# Tuning a helical minibinder against a DUF4183 protein

The target is a DUF4183 domain-containing protein from Bacillaceae, and the sequence here may be just one domain of it.

Target sequence: MPAELIKLVLSASNTVSGDVNVSTVTDVAPIASRYAANVTALMILGGNTTIPATSFRDDNGNSLAAGGLPVPNTETVVNVYVNGVLQQGGLSTLSANNLLIRASILLGAPVVLEYLNFSNVTSASTATNTLAVDTVIDT

Starting binder, 64 residues: SNLLYLKQIENVLADMARERGITDLDEGFPKFVNFAAPYEEEIERGLTLDEAIALIEEFFKANQ

Predicted structure:
């Protein structure tokens, strides 16, 4: 019989013990912006109410420029208040140029847009462990 | 009086839009409000028919 290489065949069985501990810190601090306007007669056309961007004042009391309403993204919550009452989202359509409300609003009614921007939410996790591996080698 | 207020101006806008073949005013009314905002005081005091037509013609020119 010709000689052949004798190969060492090993099998290993591993047992893992211990714990993994994860600590997570999440910061949630949305940025709130508010824009306020009063409904004028011009705004009430065709059974709807259109409030131009230029009719809104920001939190500093400054009027917005034309096209100056912020356009929401997927991280933005927009709330519309009419006479201090929060309205359902389907009542209105928001663009950079105006807020369209699909109802006739009373002349002089205050309307407030509230933007809550969540783009700065952060989360950081730290893991520690006491993991140990016991290995048994079988021949 | 000889002055048109917002309801009459709306009717003139609708008539002039129809003459131009514009049948869907749901998009047009918000654009007109945005365009007309600088003239709000004049509109509240009332416009003559000629003034209303001139304003609406400027609106259509600006929104071709």
């Amino acid at each position: 019989m010709p000689a052949e290489l004798i190969k060492l065949v090993l099998s290993a069985s591993n047992t893992v013990s211990g714990d993994v501990n994860v600590s997570t810190v999440t910061d949630v601090a949305p940025i709130a912006s508010r824009y306020a306007a009063n409904v004028t007669a011009l705004m009430i056309l065709g059974g709807n109410t259109t409030i131009p961007a230029t009719s809104f004042r920001d939190d500093n009391g400054n009027s917005l420029a034309a096209g100056g309403l912020p356009v929401p993204n997927t991280e933005t919550v927009v709330n519309v208040y009419v006479n201090g009452v929060l309205q359902q989202g389907g009542l209105s359509t928001l663009s950079a140029n105006n807020l369209l409300i699909r109802a006739s609003i009373l002349l002089g009614a205050p309307v407030v847009l509230e933007y809550l921007n969540f783009s700065n939410v952060t989360s950081a996790s730290t893991a520690t462990n006491t993991l140990a591996v016991d290995t048994v080698i079988d021949t | 009086s000889n002055l048109l207020y917002l309801k009459q101006i709306e009717n003139v806008l609708a008539d002039m839009a129809r003459e131009r073949g514009i049948t869907d005013l749901d998009e047009g009314f918000p654009k007109f409000v945005n365009f007309a905002a600088p003239y709000e005081e004049e509109i509240e005091r009332g416009l003559t028919l000629d003034e209303a037509i001139a304003l609406i013609e400027e609106f259509f020119k600006a929104n071709q």

The site on the target combines helical residues (A41, L42, M43, T54), strand residues (T50, P52, N98, L100) and loop residues (T40, I44, L45, G46, N48, N97).

All structures and changes in binding described here are predictions, not measurements. Each variant mutates the parent, meaning the best binder so far, and is compared with it. The first parent is the starting design, which cannot be placed on the target with confidence.

## 1. E40K

E40K, in binder helix 3, is disfavored by the calculation. It reverses a charge, but neither version docks convincingly, so contacts cannot explain the drop.

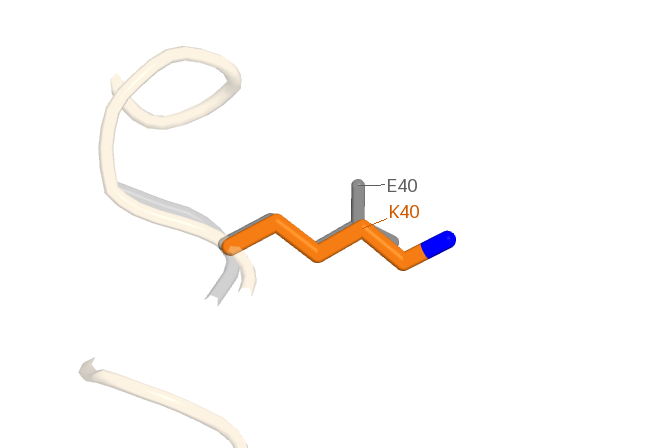
E40K, with the old binder laid onto the new pose and no target residue in range; close-ups show old side chains in gray, new ones in orange and target residues in blue. Dashes in these pictures mark polar contacts in a single prediction; a bond that most other predictions lack is treated as absent in the text.

## 2. F29K and A36Y

F29K and A36Y, both in helix 2, come out behind in the prediction. One trades an aromatic ring for a charge and the other adds bulk. The pose stays uncertain, and we cannot separate their effects.

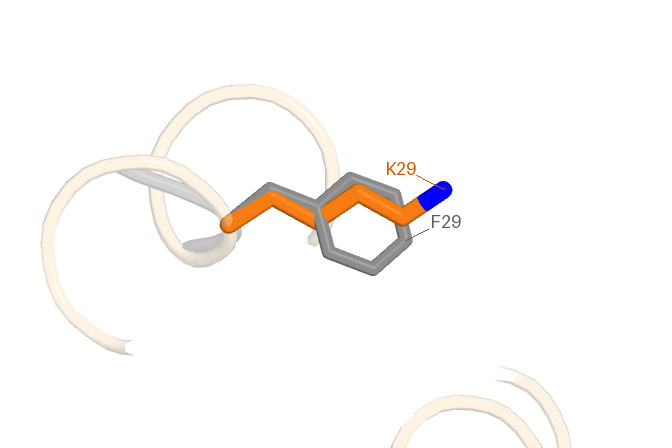
F29K, with the old binder laid onto the new pose and no target residue near enough to draw.

## 3. F29V and P30Q

F29V with P30Q leaves computed binding about level, so the parent stays. A pose does emerge: binder V29 touches target L45, while binder Q30 lies against target T50 and L100 and hydrogen-bonds to N98. Plausible contacts alone do not guarantee a predicted gain.

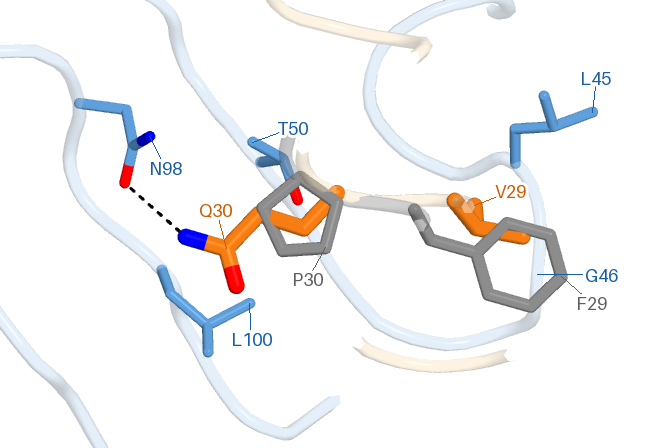
F29V and P30Q with target L45, G46, T50, N98 and L100.

## 4. V33W

With V33W in helix 2, computed binding goes down. Tryptophan may be too large here, though there is no reliable pose to check that against.

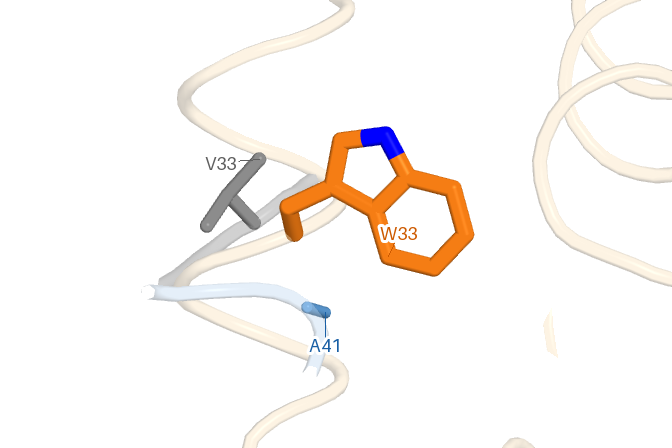
V33W near target A41, with the old binder laid onto the new pose.

## 5. A37Y

The predicted effect of A37Y, in helix 2, is neutral, and it is not kept. The binder now takes a defined position, its tyrosine resting on target P52, T54 and S55 and hydrogen-bonding to S55. Why that brings no gain is unclear.

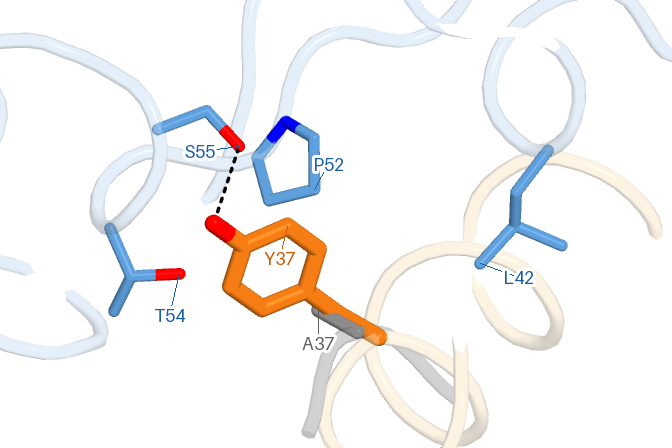
A37Y with target L42, P52, T54 and S55.

## 6. P30Y and N34L

P30Y and N34L come out even with the parent in the prediction and are dropped. The pose remains unresolved, so removing proline from helix 2 does not necessarily settle the interface.

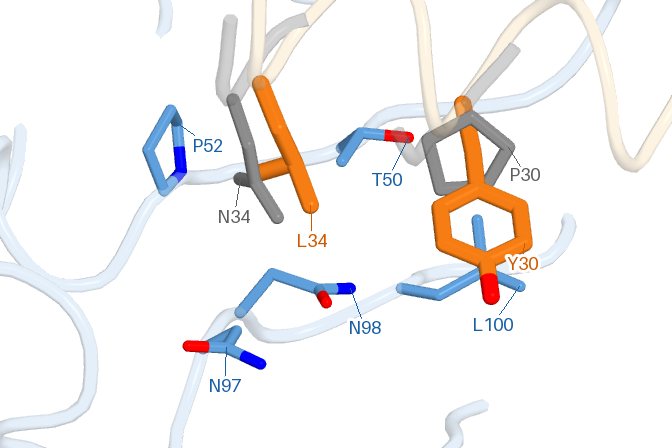
P30Y and N34L with target T50, P52, N97, N98 and L100.

## 7. F29L

The calculation is indifferent to F29L, and the starting design remains the parent. In the pose that appears, the leucine meets target L45, a reasonable hydrophobic pairing that seems insufficient alone.

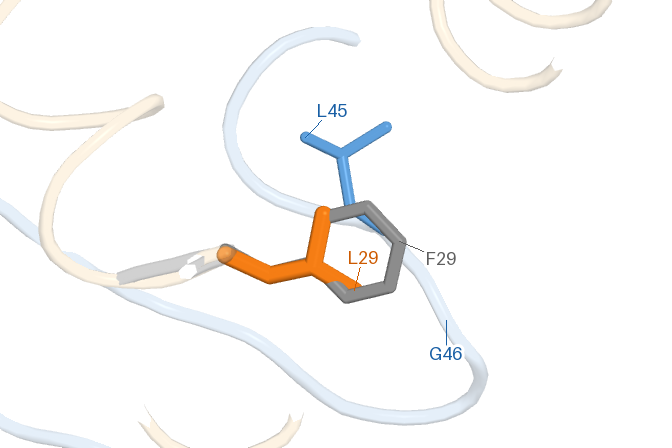
F29L with target L45 and G46.

## 8. F29Y and P30M

F29Y with P30M is strongly favored by the calculation and becomes the parent. Where there was no dependable pose, binder Y29 now covers target L45 and G46, and binder M30 reaches target T50, N98 and L100.

A flat ring can lie close to a loop at a glycine, and flexible methionine can mold to a strand surface. Losing proline may also help the helix. The V29/Q30 pair reached much the same patch without a gain, which suggests that size and hydrophobic fit matter, but neither mutation can take the credit alone.

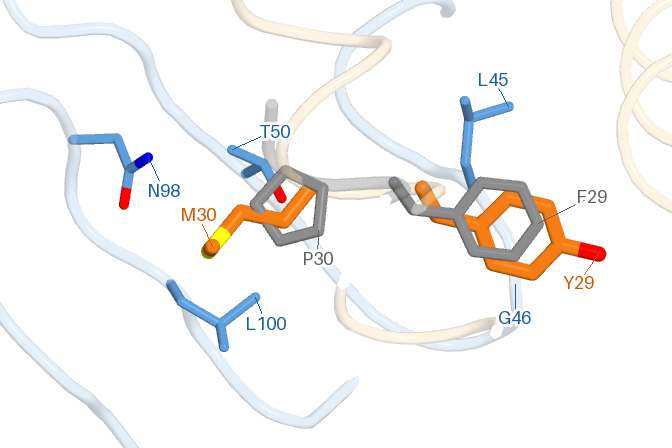
F29Y and P30M with target L45, G46, T50, N98 and L100.

## 9. P38I and E40A

P38I and E40A send computed binding sharply down. In the parent, loop residue P38 makes no lasting target contact, whereas E40 hydrogen-bonds to target T40 and leans on T40 and L42. The variant no longer docks reliably. The lost hydrogen bond, a looser loop between helices 2 and 3, or both could be responsible.

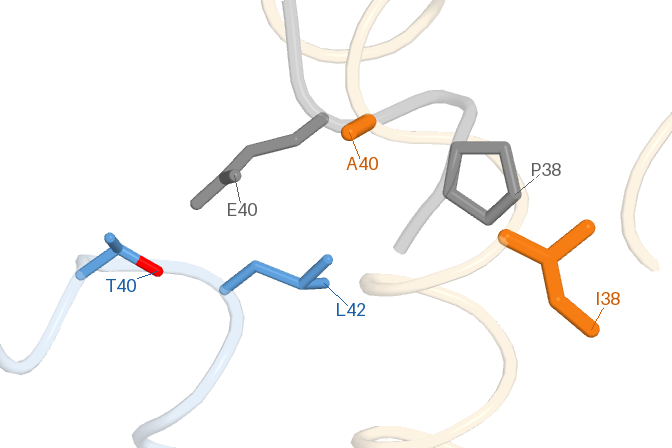
P38I and E40A with target T40 and L42, the variant laid onto the parent's pose.

## 10. A17L

A17L, in helix 1, comes out far ahead in the prediction and is carried forward. Neither alanine nor leucine keeps contact with the target, so the contacts do not explain it. Perhaps the larger side chain improves the binder's own packing and steadies its helices.

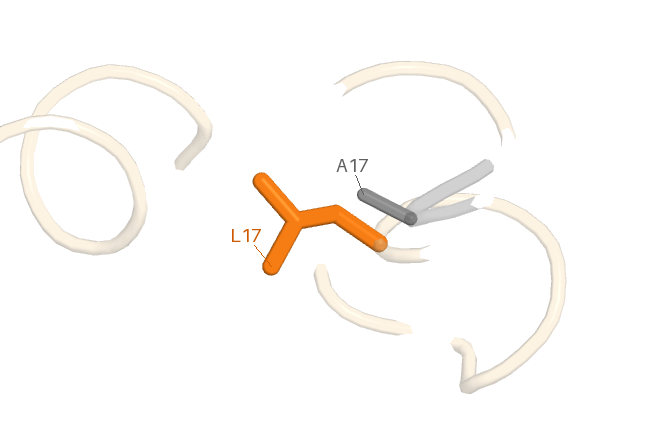
A17L, with no target residue close enough to draw.

## 11. N34L and A37W

N34L with A37W has essentially no predicted effect and is not kept. Binder L34 gives up the asparagine's hydrogen bond to target N98 but touches T50, P52 and N98. Binder A37 only grazed the target, while W37 spreads over target T40, L42, M43 and P52.

Elsewhere, binder F32 gains target L45 and binder I43 gains target L42, while binder L6 loses target L45 and binder V33 loses target L42 and M43. The bulk appears to trade one set of contacts for another.

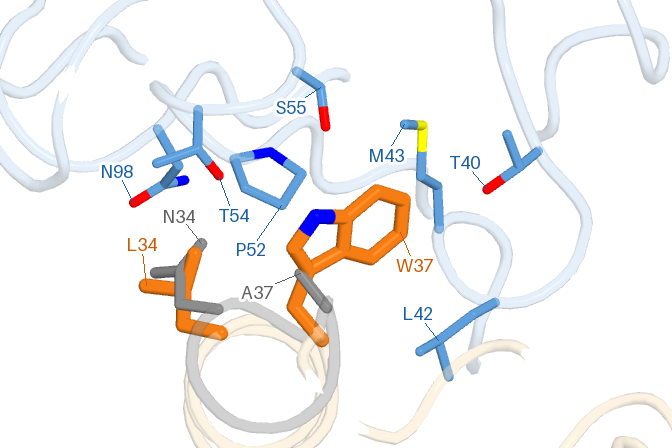
N34L and A37W with target T40, L42, M43, P52, T54, S55 and N98.

## 12. E40Y

E40Y is heavily disfavored by the calculation. The tyrosine meets target M43, abandoning glutamate's hydrogen bond to target T40 and its packing against T40 and L42. Binder I9 picks up target L42, but binder L6 loses target L42 and L45, and binder M30 loses target L100. The ring seems to disturb the seating of the whole binder.

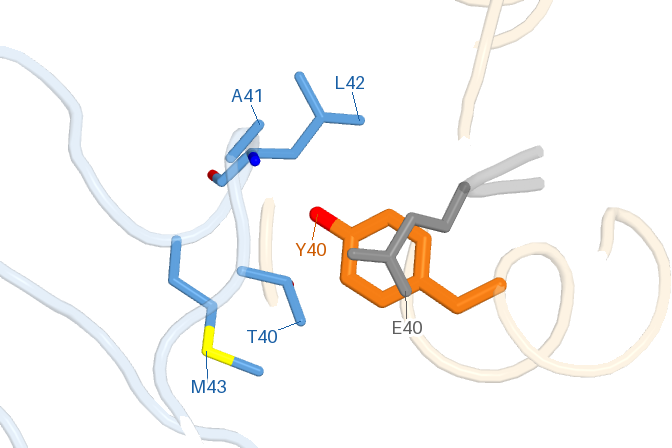
E40Y with target T40, A41, L42 and M43.

## 13. M30G and E40L

For M30G with E40L, the predicted effect is strongly negative, and the pose becomes uncertain. Glycine removes the side chain that covered target T50, N98 and L100, and leucine cannot replace the hydrogen bond to target T40. Either loss could account for the result.

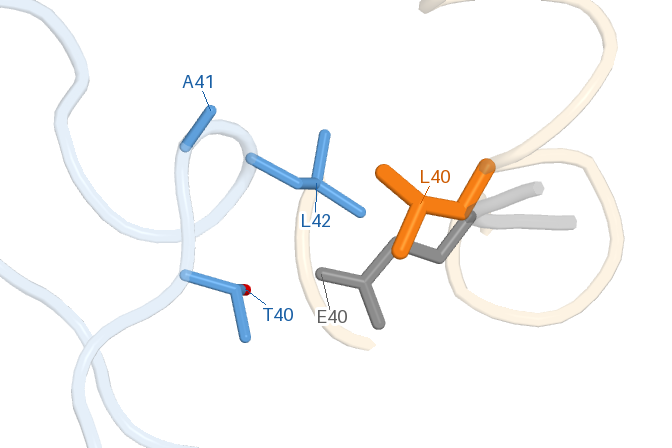
E40L with target T40, A41 and L42.

## 14. N34Y and A36Y

N34Y and A36Y fall far behind in the prediction. The parent's N34 hydrogen-bonds to target N98 and its A36 sits against target L42, but the variant has no trustworthy placement. Crowding is a reasonable guess. Both variants containing A36Y lose ground, though neither isolates it.

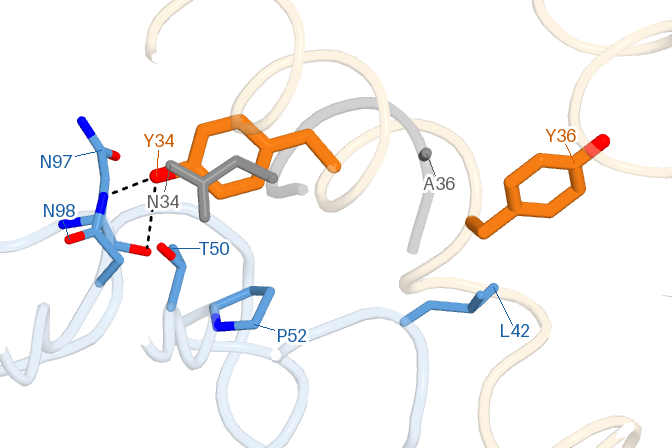
N34Y and A36Y with target L42, T50, P52, N97 and N98.

## 15. E40K

On the current parent, E40K makes computed binding go down steeply. Glutamate's contacts with target T40 and L42 give way to an unresolved pose. A lysine side chain cannot accept a hydrogen bond from threonine. Together with the other replacements here, this suggests that glutamate's reach and acceptor geometry both matter.

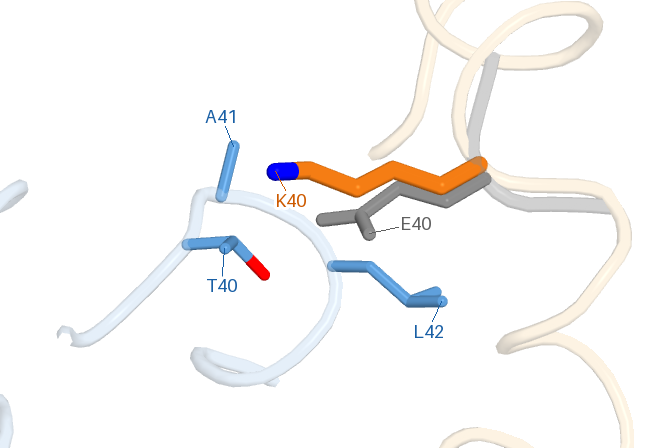
E40K with target T40, A41 and L42, the variant laid onto the parent's pose.

## 16. L6I

With L6I, in helix 1, computed binding goes up, and the variant becomes the parent. Both side chains touch target A41, L42 and L45. Since the partners are unchanged, the gain may come from isoleucine's branching fitting this hydrophobic patch more closely.

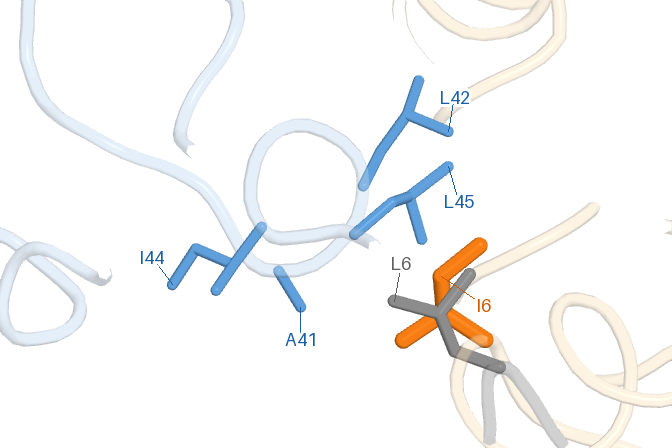
L6I with target A41, L42, I44 and L45.

## 17. E10D and F32I

E10D in helix 1 and F32I in helix 2 are strongly disfavored by the calculation. The parent's E10 lies along target L45 and hydrogen-bonds to the backbone of target G46, while its F32 only brushes target L42 and L45. The variant loses its defined pose. Aspartate may be too short to reach that backbone, or the phenylalanine may support the binder's core.

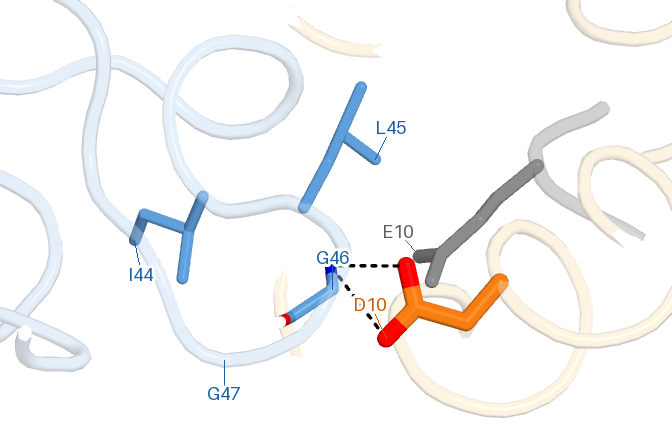
E10D with target I44, L45, G46 and G47.

## 18. M30S

M30S comes out behind in the prediction, so methionine stays. Serine hydrogen-bonds to target T50 but gives up the packing across target T50, N98 and L100. The polar contact apparently does not repay the lost coverage.

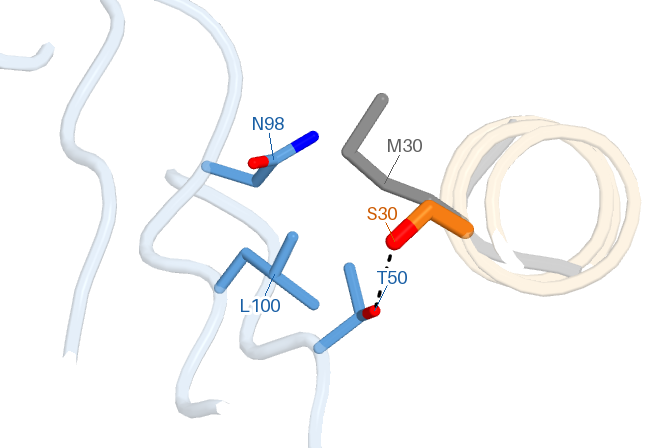
M30S with target T50, N98 and L100.

## The final design

The best design overall is variant 16, which carries L6I, A17L, F29Y and P30M. It comes out far ahead of the start in the prediction, with a confidently modelled interface.

Final sequence: SNLLYIKQIENVLADMLRERGITDLDEGYMKFVNFAAPYEEEIERGLTLDEAIALIEEFFKANQ

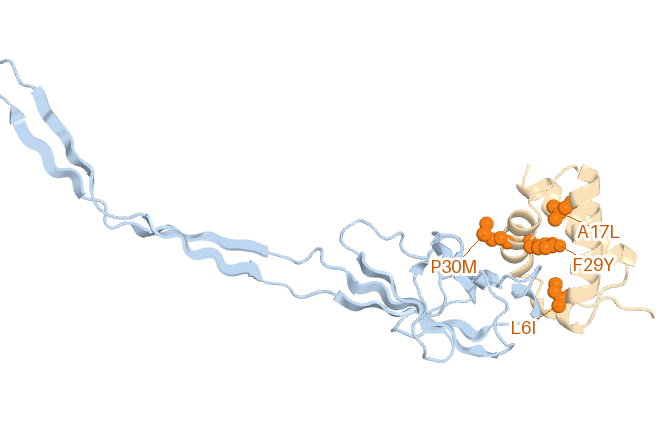
The final complex, with the target in pale blue, the binder in pale orange and the side chains that differ from the start as orange spheres.

## What this target wants

The predictions favor a hydrophobic center built around target L42 and L45. Binder I6 touches both, V33 extends from them to target M43, T50 and P52, and the small binder residues A36 and A37 meet target L42 and P52, respectively. Beside this center, the favored pairing is tyrosine at binder position 29, over the target's L45–G46 loop, and a long nonpolar methionine at 30, over the strands. Away from the interface, leucine is preferred to alanine at binder position 17.

Hydrogen bonds surround the center: binder K7 and E10 to the backbones of target I44 and G46, binder N34 to target N98, and binder E40 to target T40. The evidence is strongest for keeping glutamate at 40. E10 and N34 change only alongside other mutations, and K7 is untested.

The calculations argue against replacing binder E40 or shrinking M30 and, less certainly, against shortening E10 or putting large rings at 33 and 36. Extra bulk at 37 adds contacts without a predicted gain.